The site on 6,7-dimethyl-8-ribityllumazine synthase, a bacterial enzyme of riboflavin biosynthesis, poses a problem of mixed chemistry. Small nonpolar side chains lie among acidic and basic ones on a helix, with a strand and a loop nearby.

Target sequence: MSEYRPEEGSFNTGKVRIAVIAARWNAEITDGLVEGAVRAFARHNIAGDAVDVFRVPGAFELPLASQRAARTGRYDAVVALGCVIRGDTPHFDYVCSETTRGIGHVSLTEDLPVAFGLLTTDNLQQSLDRSGDSHENKGEEAALTILELLTVFKQIQGAD

Starting design, a 64-residue minibinder: MSKEEIVRRAREYLRENGIRVEVKIRLIKEAPDDYTVYVEKWEGDKLLVVLIFRAKDGKLERIN

Backbone model:
């Protein structure tokens, strides 16, 4: 039933630099998220040295790493990618909620878009379904969110 | 065109165009018999998309 998808829209971001920050925990999943994000950027002509990729141990480290990237002044946006599966840690709910809150906080305090590509799932298969070679990839979704947001920001600033 | 044939043609393109670096070829289904094809290379933690093709209607066309 996923036999057809409409073409995604175009985005007018201008020349931008992106930091992709991905957790190592659940690496098979998070590598897939990075692939989804980078592919999405590449098909919209944001590739090569315009996209830097950094790794952190786990989802809990995503907010501070995103803040550090934002504070360099080198990036127009951050894509934060991670995966927490129920059962990985007795602190599942806490990690998920604090990571989510932290990313939102960084984005507002640094005045910089930080796309949130954290998979929080009940089992491995749910994460695999959202990190593979398909348009269901959460990393792709996060990247497209960044592209759309940057386009809207240009409109808000009055740039064409 | 099968996924196997798409991969074969993409690798022929790489050879014909002198692209000899080790790469992985990944296919994203757009619709029946319609794929976007990514030629990817990992350099440490950095993923590079080297080429992008569209495989549709029995044709493989570079789109980047």
């Amino acid at each position: 039933m996923s036999e057809y998808r409409p073409e995604e829209g175009s985005f007018n971001t201008g020349k931008v630099r992106i930091a992709v920050i991905a957790a190592r925990w659940n690496a098979e999943i998070t590598d897939g998220l990075v692939e989804g994000a980078v592919r999405a950027f590449a098909r919209h002509n944001i590739a090569g040295d315009a996209v830097d990729v950094f790794r952190v141990p786990g989802a809990f480290e995503l907010p501070l790493a995103s803040q550090r990237a934002a504070r360099t002044g080198r990036y127009d946006a951050v894509v934060a990618l991670g995966c927490v599966i129920r059962g990985d840690t007795p602190h599942f709910d806490y990690v998920c909620s604090e990571t989510t809150r932290g990313i939102g906080h960084v984005s507002l305090t640094e005045d910089l878009p930080v796309a949130f590509g954290l998979l929080t799932t009940d089992n491995l298969q749910q994460s695999l379904d959202r990190s593979g070679d398909s348009h269901e990839n959460k990393g792709e979704e996060a990247a497209l969110t960044i592209l759309e947001l940057l386009t809207v920001f240009k409109q808000i600033q009055g740039a064409d | 065109m099968s996924k196997e044939e798409i991969v074969r043609r993409a690798r022929e393109y790489l050879r014909e165009n002198g692209i000899r670096v080790e790469v992985k070829i990944r296919l994203i289904k757009e619709a029946p018999d319609d794929y976007t094809v990514y030629v990817e290379k990992w350099e440490g933690d950095k993923l590079l998309v080297v080429l992008i093709f569209r495989a549709k209607d029995g044709k493989l066309e570079r789109i980047n």

Every structure and effect reported here is computed, not measured. Each mutant is compared with its parent, the best design so far. At the start, the binder meets the target with three strands and a loop.

Introducing L14A into the binder greatly lowers its predicted affinity. Position 14 lies in the binder's first helix, where neither leucine nor alanine steadily contacts the target. Binder Lys46 loses a hydrogen bond to the backbone of target Gly48, but poorer packing within the binder may be the larger cause.

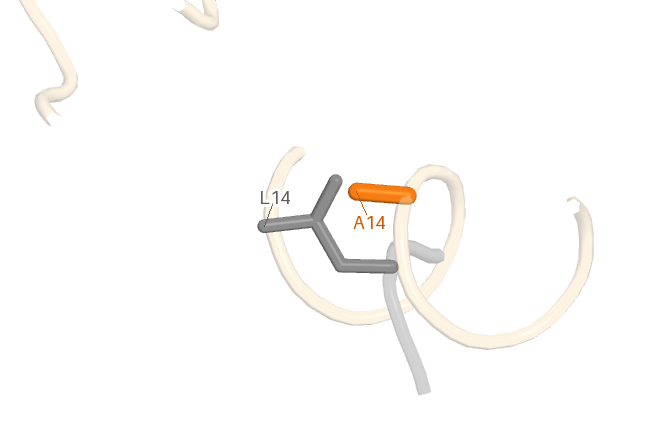
L14A is shown with no target residue near enough to draw; close-ups use gray for the old side chain, orange for the new and blue for the target. The close-ups each come from a single predicted structure, whose polar contacts are dashed; the description keeps to bonds found in a majority of the models.

With E30H in place, predicted binding falls sharply. Binder Glu30, on the first strand, lies against target His135 and hydrogen-bonds to it. The mutant has no reliable modelled position on the target, suggesting that an imidazole cannot stand in for the carboxylate.

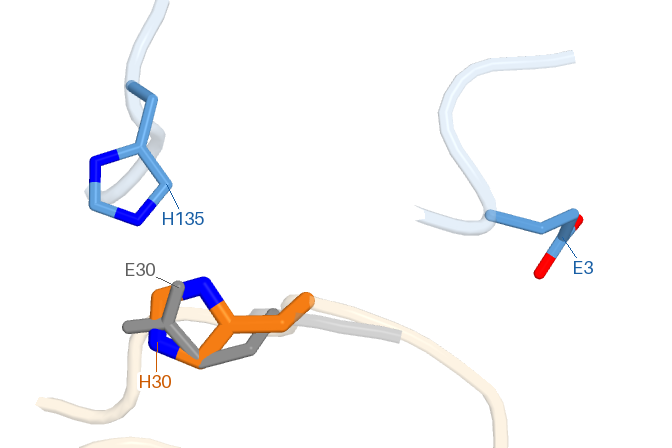
E30H is overlaid on the parent's pose beside target Glu3 and His135.

For I28K+W42K, predicted affinity is much worse. In the parent, Ile28 rests on the target's Asp133, Ser134 and His135 loop, while Trp42, on the second strand, covers target Val34 and Glu35. The mutant cannot be placed with confidence. Lysines probably replace these nonpolar surfaces poorly, though either mutation could be responsible.

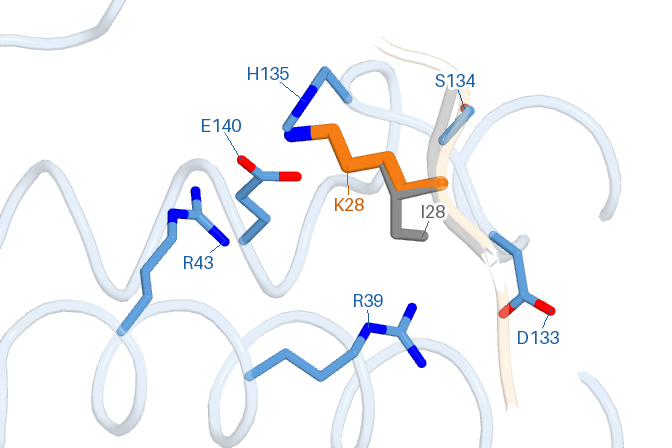
I28K is overlaid on the parent's pose near target Arg39, Asp133, Ser134 and His135.

Engineered into the parent, L27K+A31M markedly loosens modelled binding. Both positions are on the binder's first strand, where Leu27 only grazes target Asp133 and Ala31 has no lasting contact. These sparse contacts do not explain why the mutant lacks a well-defined pose.

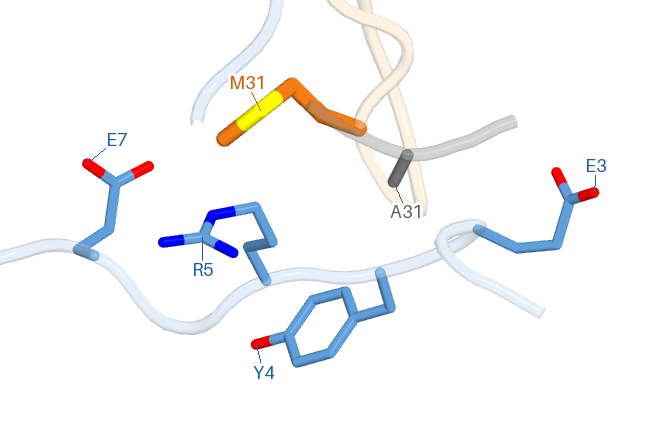
A31M is overlaid on the parent's pose near target Glu3, Tyr4, Arg5 and Glu7.

I28V+E30A+E40H renders the binder far less sticky in the prediction, with no dependable pose. Two side chains facing the target's His135 loop shrink, and the second strand gives up Glu40, which forms a salt bridge with target Arg39 but sits near the like-charged target Glu35. The three effects cannot be separated.

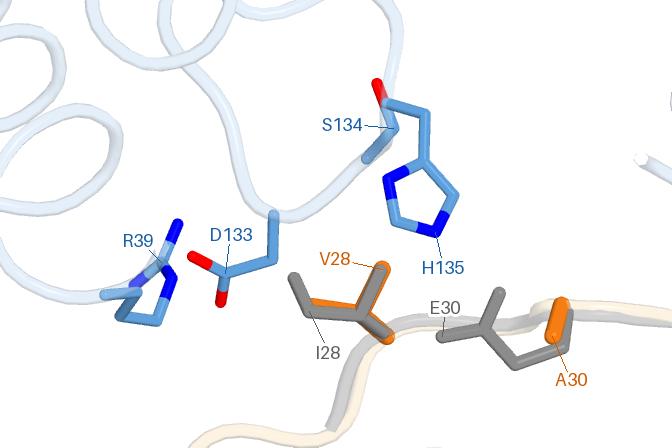
I28V+E30A is overlaid on the parent's pose near target Arg39, Asp133, Ser134 and His135.

Swapped into the parent, R54M impairs predicted binding. Binder Arg54, on the third strand, forms a salt bridge with target Glu7, whereas methionine lies against target Tyr4. The binder shifts: among other changes, its Lys24 pairs with target Glu35, while its Leu47 and Val49 leave target Glu35 and Ala42, respectively. The new contacts apparently do not repay the losses.

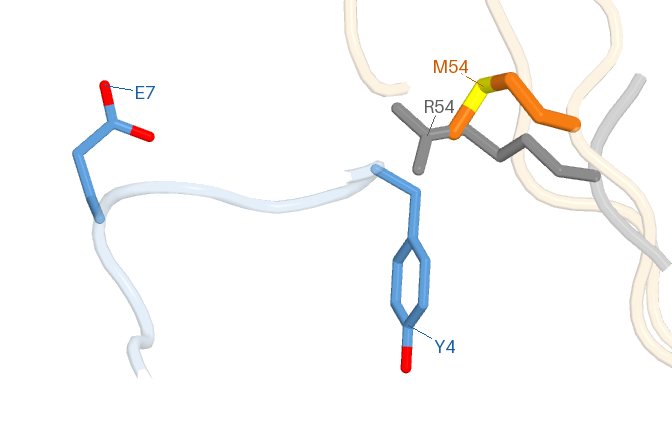
R54M is shown with target Tyr4 and Glu7.

Introducing A31G+V49G lowers computed affinity steeply and leaves the binder's placement uncertain. Binder Ala31 has no steady partner, but Val49, on the third strand, covers target Val38 and Ala42. Glycine removes that nonpolar side chain, and at either position it may also make the strand too flexible.

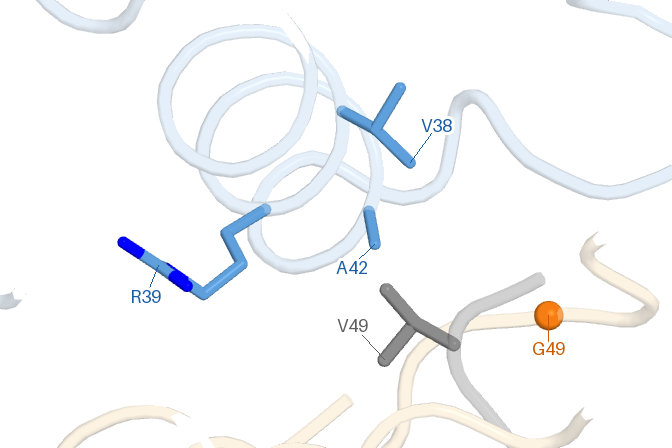
V49G is overlaid on the parent's pose near target Val38, Arg39 and Ala42.

With R54H in place, modelled binding falls. Histidine loses the salt bridge to target Glu7 and finds no stable contact, and the binder shifts much as it does with methionine. Together, the two mutants suggest that arginine's reach and charge help hold this parent in position.

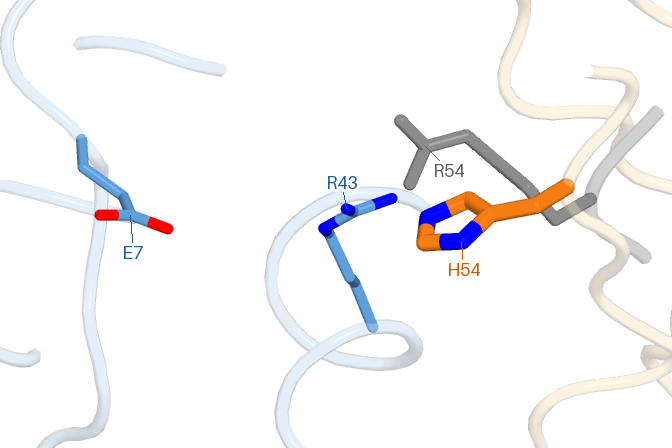
R54H is shown with target Glu7 and Arg43.

For E30M+A31L+E40H, predicted affinity is far worse. The binder loses the carboxylates that engage target His135 and Arg39 and gains bulk at position 31, which has no steady contact in the parent. No clear pose emerges. The result fits a need for binder Glu30 without isolating it.

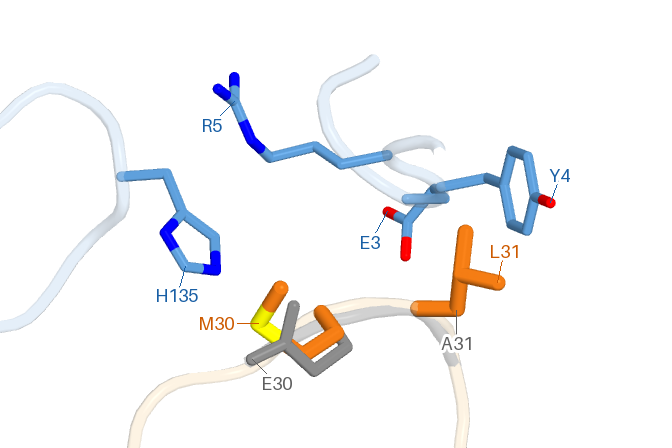
E30M+A31L is overlaid on the parent's pose near target Glu3, Tyr4, Arg5 and His135.

Built into the parent, E40H+V49F greatly loosens predicted binding, leaving no reliable pose. A phenyl ring may be too large for the space that binder Val49 fills against target Val38 and Ala42. Histidine at binder position 40, near target Glu35 and Arg39, may also contribute.

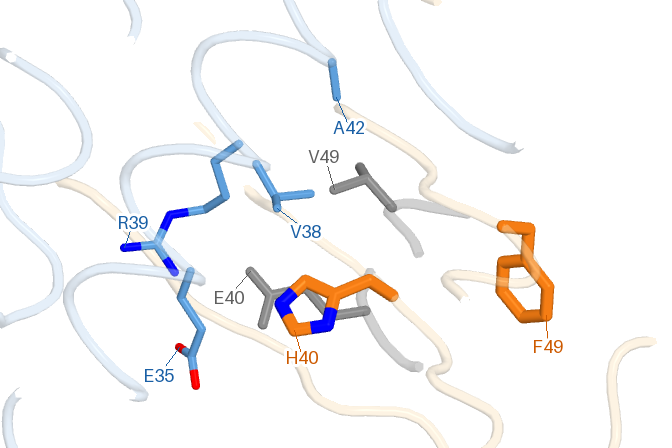
E40H+V49F is overlaid on the parent's pose near target Glu35, Val38, Arg39 and Ala42.

K29P+D45N+I52M renders the binder stickier in the prediction, and this mutant becomes the parent. In the binder's loop, Asp45 lies against target Arg55, whereas Asn45 makes a backbone-to-backbone hydrogen bond with target Val53. On the first strand, Pro29 brushes target Asp133 as well as His135, which lysine only grazes. On the third, Met52 keeps isoleucine's contact with target Arg43 but not with Ala42. Binder Leu48 settles against target Gly48 as binder Lys46 loses its hydrogen bond there. Backbone pairing with the target strand is a plausible source of the gain, but no mutation is tested alone.

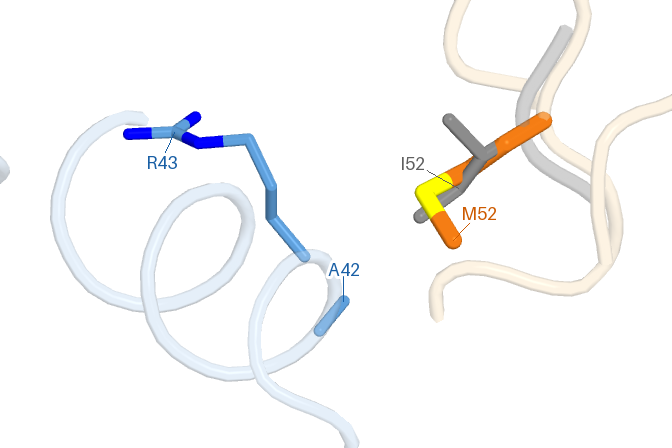
I52M is shown with target Ala42 and Arg43.

Swapped into this parent, L47I impairs computed binding. On the binder's third strand, isoleucine retains leucine's contacts with target Glu35 and Val38 and adds Val34. However, binder Trp42 moves from target Val34 to Glu35, and binder Arg26 loses its salt bridge with target Asp133. Branching close to the backbone may disturb the neighbouring side chains.

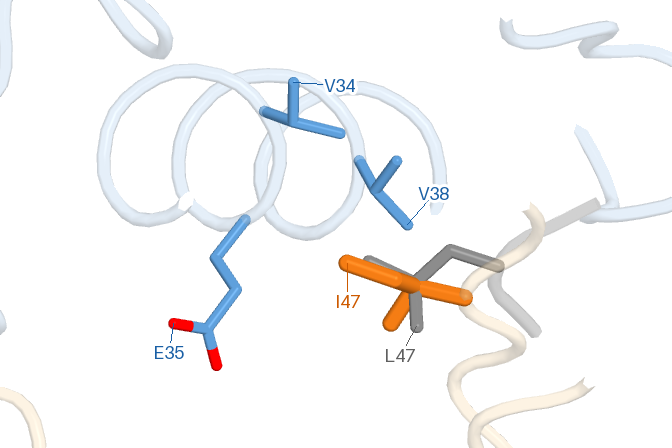
L47I is shown with target Val34, Glu35 and Val38.

Introducing L27N+E30Q+V49W greatly lowers predicted affinity, and the complex becomes ill-defined. Binder Leu27 scarcely reaches target Asp133, but the other mutations neutralize the partner of target His135 and put a large ring where valine meets target Ala42. Any of the three could contribute.

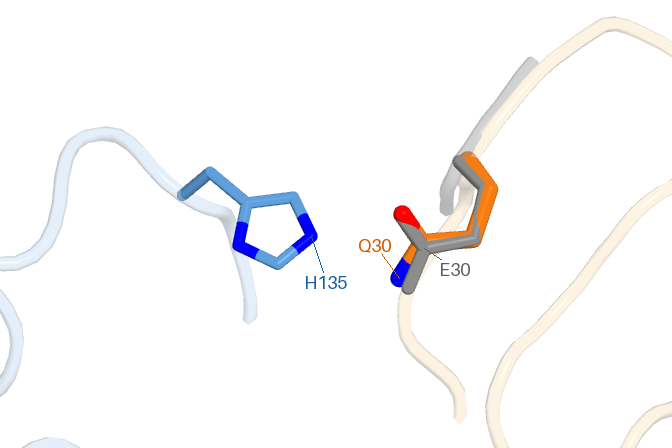
E30Q is overlaid on the parent's pose beside target His135.

With L47Q in place, predicted binding falls steeply, and no trustworthy pose remains. Binder Leu47 covers target Val38 and lies against Glu35. A polar amide probably suits this spot poorly because it must shed water to cover a nonpolar surface.

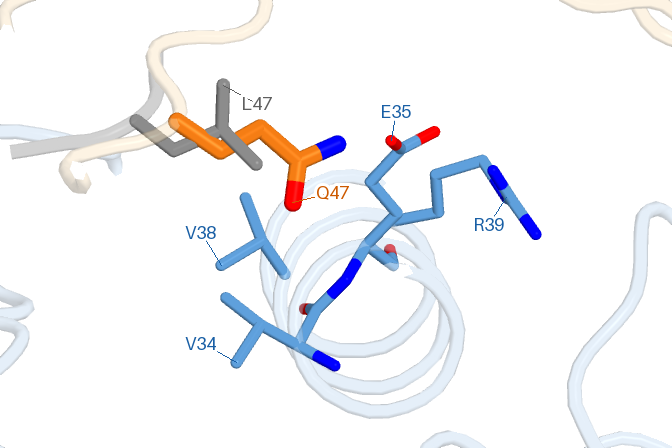
L47Q is overlaid on the parent's pose near target Val34, Glu35, Val38 and Arg39.

For L51F, predicted affinity improves, and the mutation is carried forward. Neither residue at this third-strand position of the binder makes a steady target contact, so the contacts do not explain the gain. Better packing within the binder is one possibility.

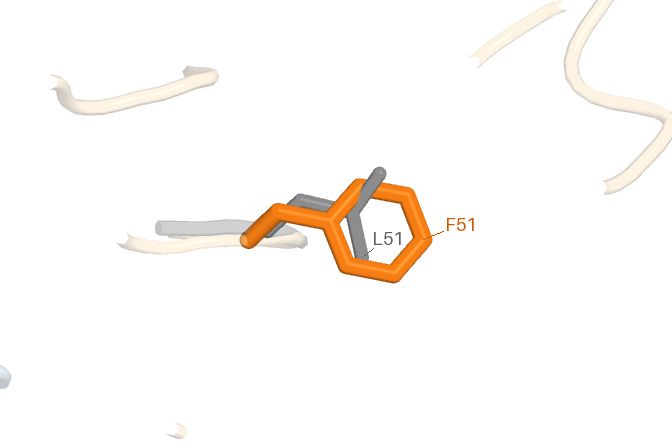
L51F is shown with no target residue near enough to draw.

Engineered into the parent, V21S+E40L tightens modelled binding and is retained. Binder position 21 lies in a loop, with no steady target contact before or after. Binder Leu40 gives up the salt bridge to target Arg39 but still lies against target Glu35, now without a competing negative charge. Binder Arg26 also no longer sits near the like-charged target Arg39. Relief of repulsion may outweigh the lost bridge, although V21S could contribute.

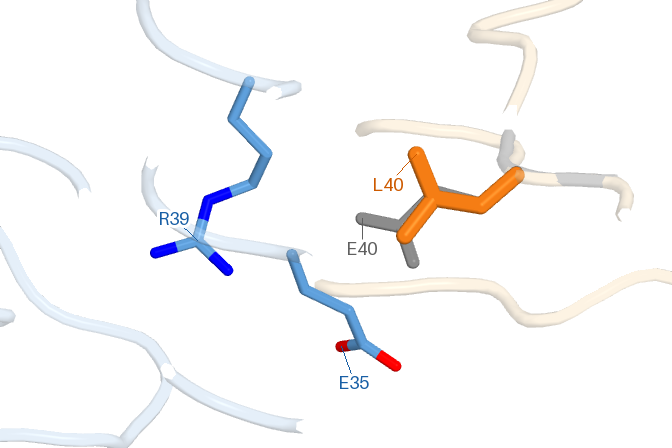
E40L is shown with target Glu35 and Arg39.

The best design overall carries V21S+K29P+E40L+D45N+L51F+I52M. It is predicted to bind far better than the starting design, through a confidently modelled interface.

Final sequence: MSKEEIVRRAREYLRENGIRSEVKIRLIPEAPDDYTVYVLKWEGNKLLVVFMFRAKDGKLERIN

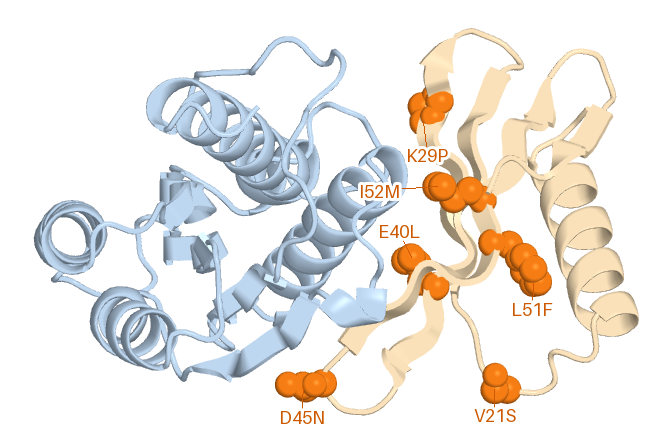
The final complex is shown with the target in pale blue, the binder in pale orange and the side chains that differ from the start as orange spheres.

For this target, the predictions favor closely fitted nonpolar side chains along the helix, with polar partners around them. Binder Leu40, Trp42, Leu47, Val49 and Met52 cover target Val34, Glu35, Val38, Ala42 and Arg43, while binder Tyr38 lies on target Arg39 and binder Lys24 and Arg26 pair with target Glu35. Binder Ile28 and Glu30 hold the target's His135 loop. At the target's strand, binder Asn45 bonds through its backbone to Val53, and binder Lys46 forms a salt bridge with Asp52.

Single mutations give the clearest support to leucine at binder position 47 and glutamate at 30, and, away from the interface, to Leu14 and Phe51. They also favor binder Arg54, although its salt bridge is not among the final contacts. The predictions argue against a polar or beta-branched residue at 47 and histidine at 30. Less certainly, because the mutations come in combination, they disfavor lysine at 28 or 42, glycine or a large ring at 49, and an acid or histidine at 40, beside target Glu35.